A phenylalanine sits among lysines and arginines on this face of bL17, a protein of the bacterial large ribosomal subunit and the target for a 94-residue minibinder. All the structures and outcomes here were computed, so they reflect a model's picture of the interface rather than any experiment.

Target: MRHRKAGKKLSRNASHRRALLRNLVTELLRHGRIKTTLAKAKAMQSVAEKMITLGKRGDLHARRQALSFIQSKDMVHELFDTIAARYADRHGGYTRVLKLGQRQGDAAHIAIIELVEEK

Starting binder: EEELEKREDALLDLTLGTMEVIFELGEDNLVDREDIEELIEMAEGFPEIRAILEEVLEKGTFTEEQQDRIRNEFKRAFEELEEAEEEARRRRLQ

The two are predicted to dock like this:
């Protein structure tokens, strides 16, 4: 079994798809909320909450994992130093999805995904 | 330690790849067979996740029920790894 095979296959068929998901998760962390389809919001919610869990853990391995996905040093620093600290006392549920109804034309279900605010 | 880190890296890659496949689904939930075969290969060592992916491959669709099931299995697998890492860390400090 090959030790690291994901890179070649990932770059072949999925590189464009991974770029979109990666960009949307990064924008959610940067801006705190984004508008997208409901299906996309659900998929990115799992990833975004994992990123916040990595930030709460805070060790070097967690940083490497976050960098492998987000690929913006500045955003990873903000995730680990600022965003994750907001959720120190919360165990999951760092995001929520707000349904906005159906878009005209293609009838896609639209939603907002946002970081839960702790004050 | 290194084995737990490699396993966690593999689980994260599998999670990201699976969520990207789900992210790209159309209304008919039809999957690209090659994408699912790749995910199944990545799921070595994660038999509950692999089993769901094998169902998806055989049906050719990734239903909402299967999507919910696989999201729950990812959460469970990460929880197990985090518990194992904490225990390993604790034993080294003794």
């Amino acid at each position: 079994m090959r030790h690291r095979k994901a890179g070649k296959k990932l770059s072949r068929n999925a590189s464009h798809r991974r770029a979109l998901l990666r960009n949307l998760v990064t924008e959610l962390l940067r801006h705190g909320r984004i508008k997208t389809t409901l299906a996309k919001a659900k998929a990115m919610q799992s990833v975004a909450e994992k990123m916040i869990t990595l930030g709460k853990r805070g060790d070097l391995h967690a940083r490497r994992q976050a960098l492998s996905f987000i690929q913006s040093k500045d955003m990873v620093h903000e995730l680990f130093d600022t965003i994750a600290a907001r959720y120190a006392d919360r165990h999951g549920g760092y995001t929520r999805v707000l349904k906005l109804g159906q878009r005209q034309g293609d009838a896609a279900h639209i939603a907002i995904i946002e970081l839960v605010e702790e004050k | 330690e290194e084995e737990l880190e490699k396993r966690e890296d593999a689980l994260l890659d599998l999670t990201l790849g699976t969520m990207e496949v789900i992210f790209e689904l159309g209304e008919d939930n039809l999957v690209d067979r090659e994408d699912i075969e790749e995910l199944i290969e990545m799921a070595e060592g994660f038999p509950e996740i692999r089993a769901i992916l094998e169902e998806v491959l055989e049906k050719g669709t990734f239903t909402e029920e299967q999507q919910d099931r696989i999201r729950n299995e990812f959460k469970r697998a990460f929880e197990e790894l985090e518990e194992a890492e904490e225990e390993a860390r604790r034993r080294r400090l003794q």

The binder began with its first helix against the target's Leu21, Val47 and Phe69, and with acidic side chains facing the target's Arg17 and Arg57. Each round mutated the incumbent, the best design up to that point.

Round 1 tried Glu20Tyr/Glu34Thr, and the predicted effect on affinity was detrimental. Glu20, in helix 1, had rested against the target's Arg18 and Leu21, while Glu34, in helix 2, only grazed its Arg12. The variant could not be placed reliably, so losing negative charge near arginines was just one possible explanation.

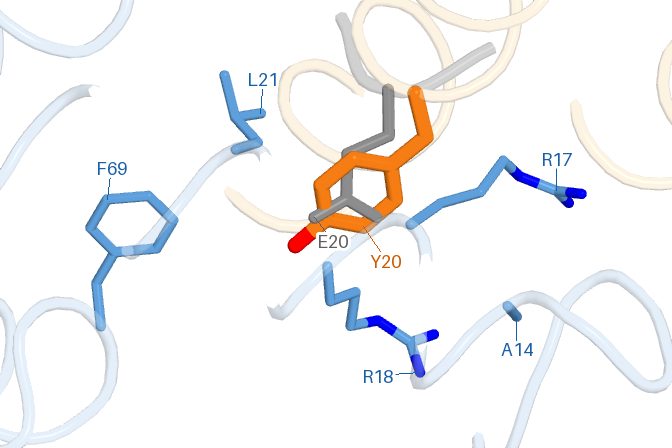
Glu20Tyr near the target's Arg17, Arg18 and Leu21, with the old side chain gray, the new one orange and target residues blue. Throughout, dashed lines are the polar contacts of just the one model drawn; the text follows the consensus of the predictions, so the two can differ.

Round 2 evaluated Asp13Glu/Glu44Asp, which was predicted to bind about as strongly as the incumbent. Neither position 13 in helix 1 nor position 44 in a loop held a steady contact before or after, and both kept their charge.

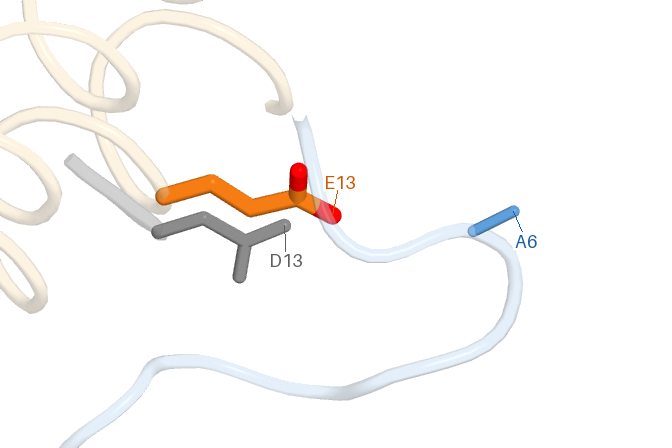
Asp13Glu, with the target's Ala6.

In round 3, the Leu12Ile/Glu44Gln variant showed reduced binding in the model. Leu12, in helix 1, had leaned on the target's Gln65, and Glu44 had no lasting partner. Isoleucine branches closer to the backbone and may have fitted less well, but no dependable pose emerged to show it.

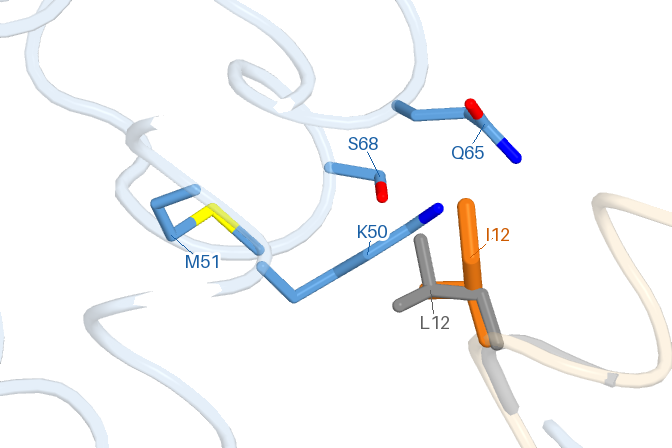
Leu12Ile laid onto the earlier pose, with the target's Lys50, Gln65 and Ser68.

With Asp9Ser/Leu16Phe installed in round 4, the binder was expected to be roughly equivalent. Both positions lay in helix 1. Ser9 gave up the aspartate's hydrogen bond to the target's His61, while Phe16 met the target's Val47 and Phe69 as leucine had. That greasy patch apparently accepted a ring, with some shift in pose.

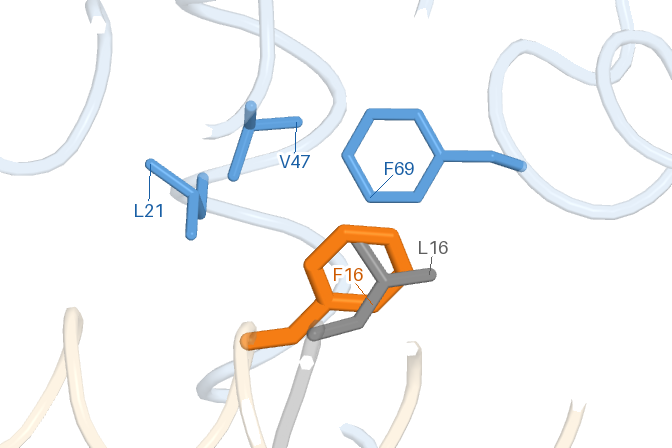
Leu16Phe beside the target's Leu21, Val47 and Phe69.

For round 5, the model's guess was that Leu16Met/Glu82Met weakened binding. Leu16 had occupied that same patch, and Glu82, in helix 4, had only brushed the target's Lys50 and Thr53. A more flexible side chain at 16 or the lost charge at 82 could have mattered, but the pose was too uncertain to say.

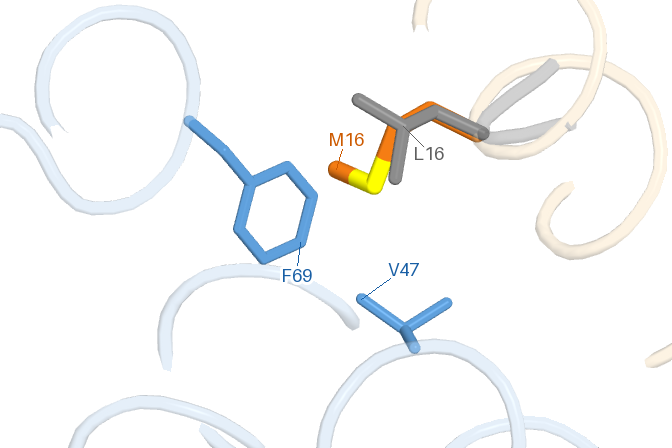
Leu16Met laid onto the earlier pose, with the target's Val47 and Phe69.

Round 6 brought Glu5Trp/Glu64Met, with no real effect on affinity expected. Trp5, early in helix 1, lay against the target's His61 as glutamate had, and position 64 in helix 4 lost a marginal touch on the target's Lys42. The pose shifted, taking the binder's Met19 off the target's Val47. The starting design remained the incumbent.

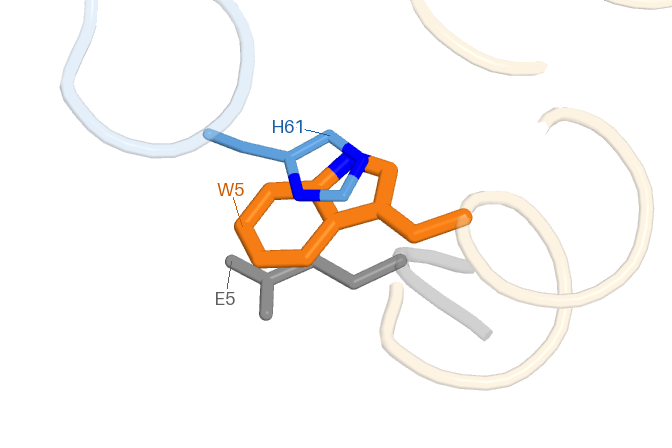
Glu5Trp beside the target's His61.

Round 7 evaluated Glu8Asp/Met19Ala, both in helix 1, and this binder was predicted to bind far more strongly. Glu8 had formed a salt bridge with the target's Arg57 and contacted its His61 and Gln65; Asp8 bridged its Lys50 and Arg57. Position 19 moved from the target's Val47 to its Leu21.

As the pose shifted, the binder's Thr15 settled on the target's Ser46 and Val47, and its Ile22 on the target's Ala43. Shorter side chains plausibly let the helix seat more closely, though neither mutation could be credited alone. Both were carried forward.

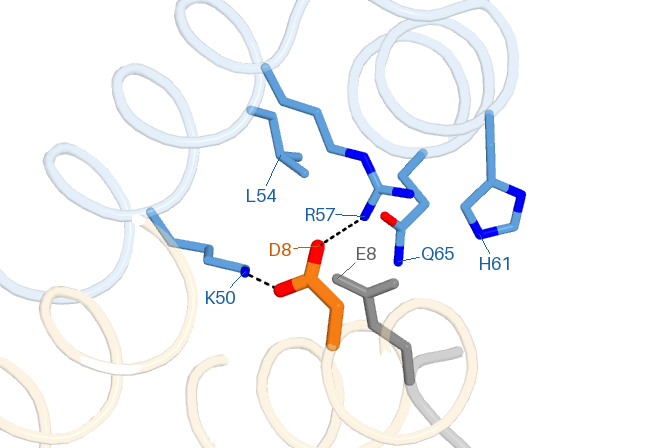
Glu8Asp among the target's Lys50, Arg57, His61 and Gln65.

In round 8, the Arg71His variant showed greatly improved binding in the model. Arg71, in helix 4, had pressed against the target's Gln45 and Lys42, putting positive charge beside positive charge. His71 nestled against the target's Gln45, Ser46 and Glu49 and hydrogen-bonded to Ser46, while the binder's Glu64 came to rest on the target's Lys42.

As this was a single mutation, the gain belonged to it. Histidine is mostly uncharged at neutral pH, so it probably relieved the repulsion while supplying a compact polar partner. It joined the incumbent.

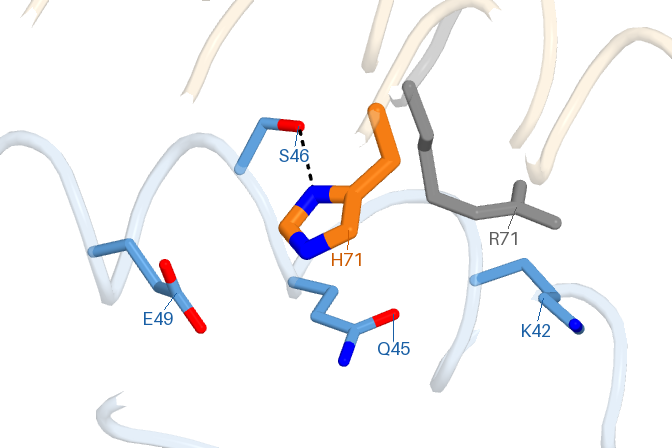
Arg71His with the target's Lys42, Gln45, Ser46 and Glu49.

With Asp8Glu/Glu79Asp installed in round 9, the binder was expected to be far inferior. Glu8 still bridged the target's Lys50 and Arg57, but the binder's neighboring Asp9 lost its hydrogen bond to the target's His61. In helix 4, the shorter Asp79 no longer reached the target's His91. Since both charges were preserved, side-chain length seemed to matter at one position or both.

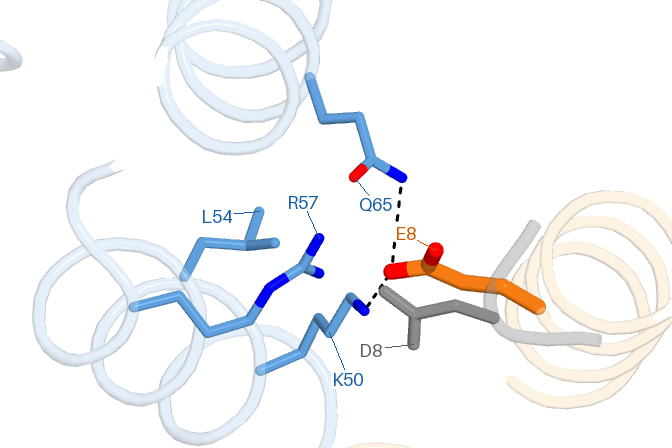
Asp8Glu near the target's Lys50, Arg57 and Gln65.

For round 10, the prediction was that Asp35Ser/Glu64Met weakened binding. Position 35, in helix 2, nearly let go of the target's Leu10. Met64 touched the target's Leu38 but forfeited the glutamate's salt bridges to its Lys42 and Lys99. The same methionine had been tolerated in round 6, before those bridges existed, which suggested that its cost depended on the pose.

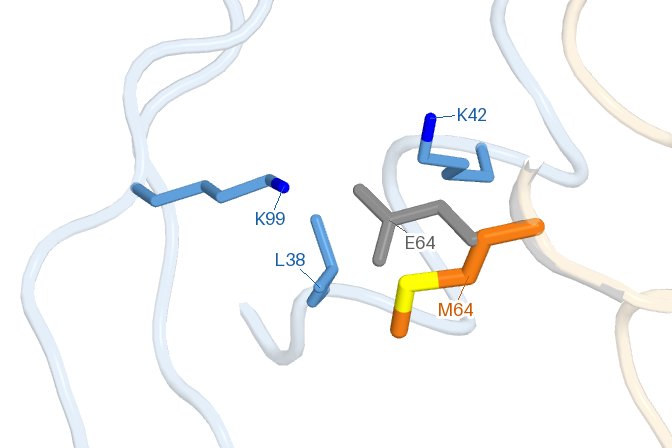
Glu64Met with the target's Leu38, Lys42 and Lys99.

Round 11 tried Glu5Asp/Lys75Ile, and the predicted effect on affinity was beneficial. Asp5 stayed on the target's His61 without the glutamate's close approach to the like-charged Asp59. Ile75, in helix 4, lay against the target's Glu49 as lysine had, while removing a positive charge from a binder facing a basic surface.

The binder's Glu82 also switched its salt bridge from the target's Lys56 to Arg57, although its Glu85 moved near the target's Asp59. Either mutation might have helped, and both entered the incumbent.

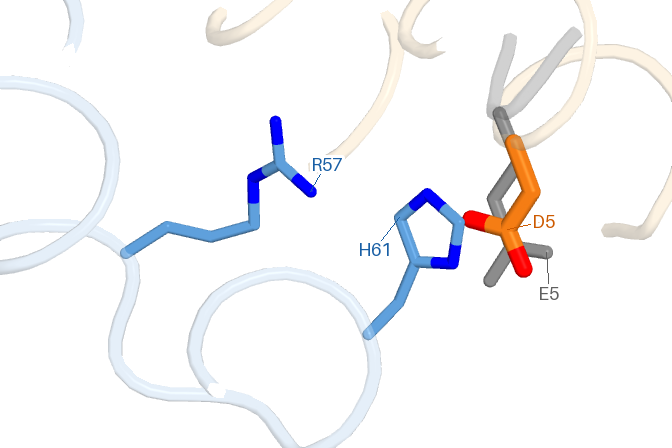
Glu5Asp beside the target's Arg57 and His61.

Round 12 evaluated Gly17Val/Glu79Asn, which was predicted to bind about as strongly as the incumbent. Val17, in helix 1, reached the target's Leu10 and Ser11, where glycine had hardly made contact. Asn79 stayed against the target's His91 and hydrogen-bonded to its backbone, suggesting that charge was dispensable there. Salt bridges came and went elsewhere, and the pair was not kept.

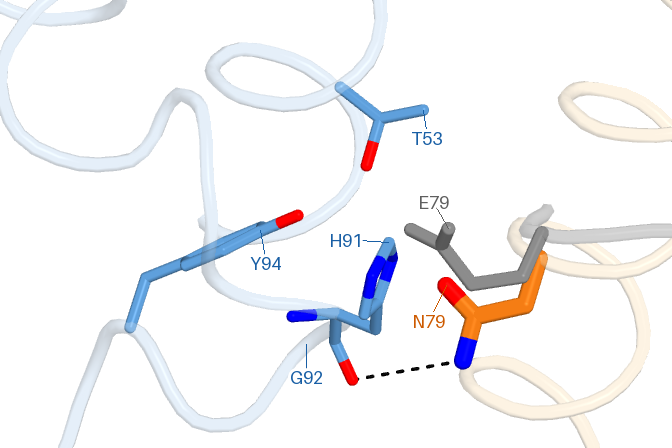
Glu79Asn near the target's His91, Gly92 and Tyr94.

In round 13, the Leu12Tyr variant showed essentially unchanged binding in the model. Tyrosine kept leucine's contacts with the target's Lys50 and Gln65, and added hydrogen bonds to its Ser68 and the backbone of its Gln65 and Phe69. Such bonds replace ones to water, which may explain why they brought no net gain. Leu12 stayed.

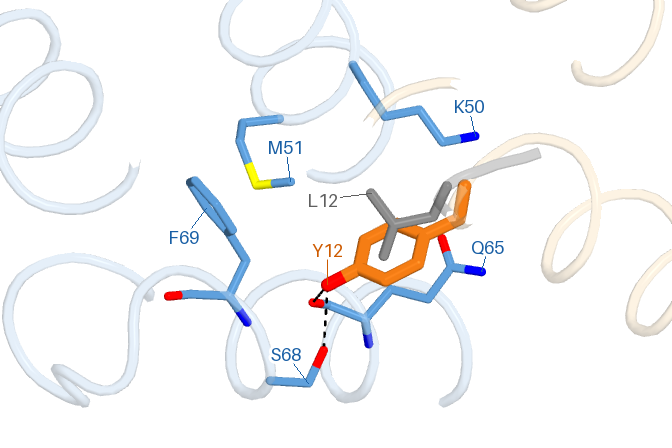
Leu12Tyr among the target's Lys50, Gln65, Ser68 and Phe69.

With Glu37Asn/Glu85Pro installed in round 14, the binder was expected to be inferior. Position 37, in helix 2, had no steady contact either way. Pro85 removed the like-charge approach to the target's Asp59, but proline lacks the backbone hydrogen a helix needs and may have disturbed helix 4. Nearby, the binder's Glu82 lost its bridge to the target's Arg57.

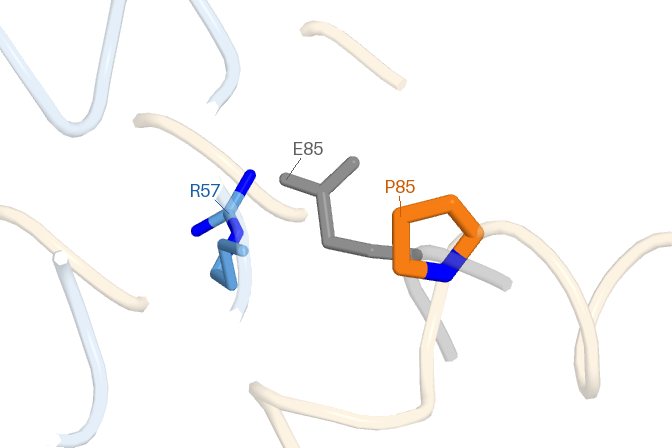
Glu85Pro near the target's Arg57.

For round 15, the model's guess was that Glu24Leu/Glu85Pro weakened binding. Leu24, in helix 1, still lay against the target's Arg17, though without a complementary charge. Pro85 again made no steady contact, and the binder's Glu82 again left the target's Arg57. The shared proline was the natural suspect, though it was never tested alone.

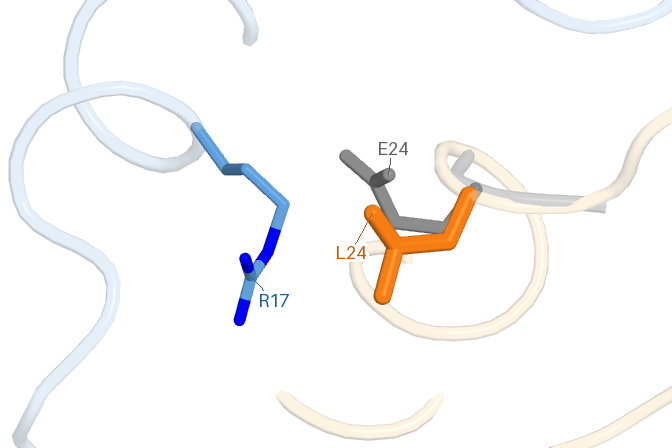
Glu24Leu beside the target's Arg17.

Round 16 brought Asp5Gly/Phe78Pro, and the predicted effect on affinity was severely detrimental. Gly5 scarcely reached the target's His61. Phe78, in helix 4, had covered the target's Glu49 and Lys50, whereas proline touched only its Thr53, and the binder's Glu82 lost the target's Thr53 and Arg57. Glycine and proline both tend to destabilize helices, which probably compounded the lost packing.

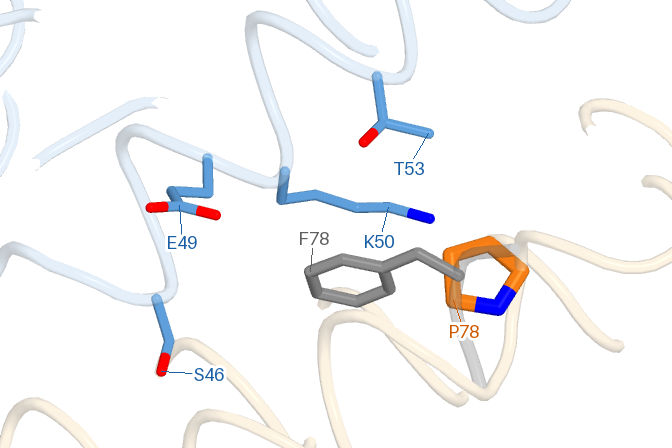
Phe78Pro with the target's Ser46, Glu49, Lys50 and Thr53.

Round 17 evaluated Leu16Lys/Glu38Lys, which was predicted to bind more weakly than the incumbent. Leu16 had sat against the target's Arg18, Val47 and Phe69; in a different pose, Lys16 merely skimmed its Ser46. Position 38, in helix 2, lost the target's Leu10. Positive charge likely suited neither the greasy patch nor its basic surroundings.

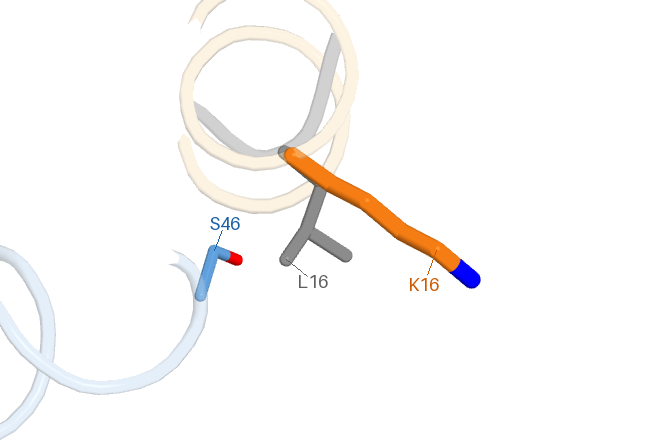
Leu16Lys near the target's Ser46, with the old binder laid onto the new pose.

The best design overall was the round 11 incumbent, carrying Glu5Asp/Glu8Asp/Met19Ala/Arg71His/Lys75Ile. It had a confidently modelled interface and was predicted to bind far better than the start.

Final binder: EEELDKRDDALLDLTLGTAEVIFELGEDNLVDREDIEELIEMAEGFPEIRAILEEVLEKGTFTEEQQDRIHNEFIRAFEELEEAEEEARRRRLQ

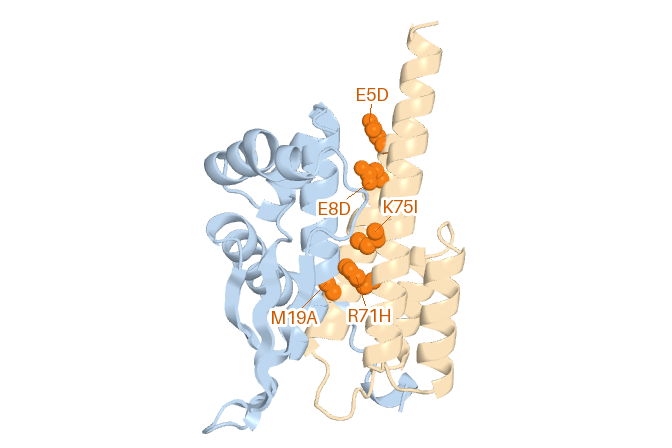
The whole final complex, with the target pale blue, the binder pale orange and side chains that differ from the start as orange spheres.

The predictions favored a binder with a hydrophobic core contact edged by acids. In helix 1, that meant leucine or possibly phenylalanine at 16 against the target's Val47 and Phe69, leucine or tyrosine at 12 by its Gln65, and a small Ala19, in combination with Asp8, by its Leu21. The binder's Phe23, never mutated, covered the target's Leu20, Leu24 and Ala43. In helix 4, the clearest preference was histidine over arginine at 71, facing the target's Ser46, with the binder's Ile75 and Phe78 lying along the target's Glu49.

Around that core, the favored design placed Asp5 and Asp9 by the target's His61, Asp8 by its Lys50 and Arg57, Glu20 by its Arg17 and Arg18, Glu64 by its Lys42 and Lys99, and Glu82 by its Arg57. The predictions argued against positive charge near the target's Lys42 or its hydrophobic patch, against proline in helix 4, and against assuming that aspartate and glutamate were interchangeable at the interface. Most of those lessons came from paired mutations, so they were less certain than the preference for His71.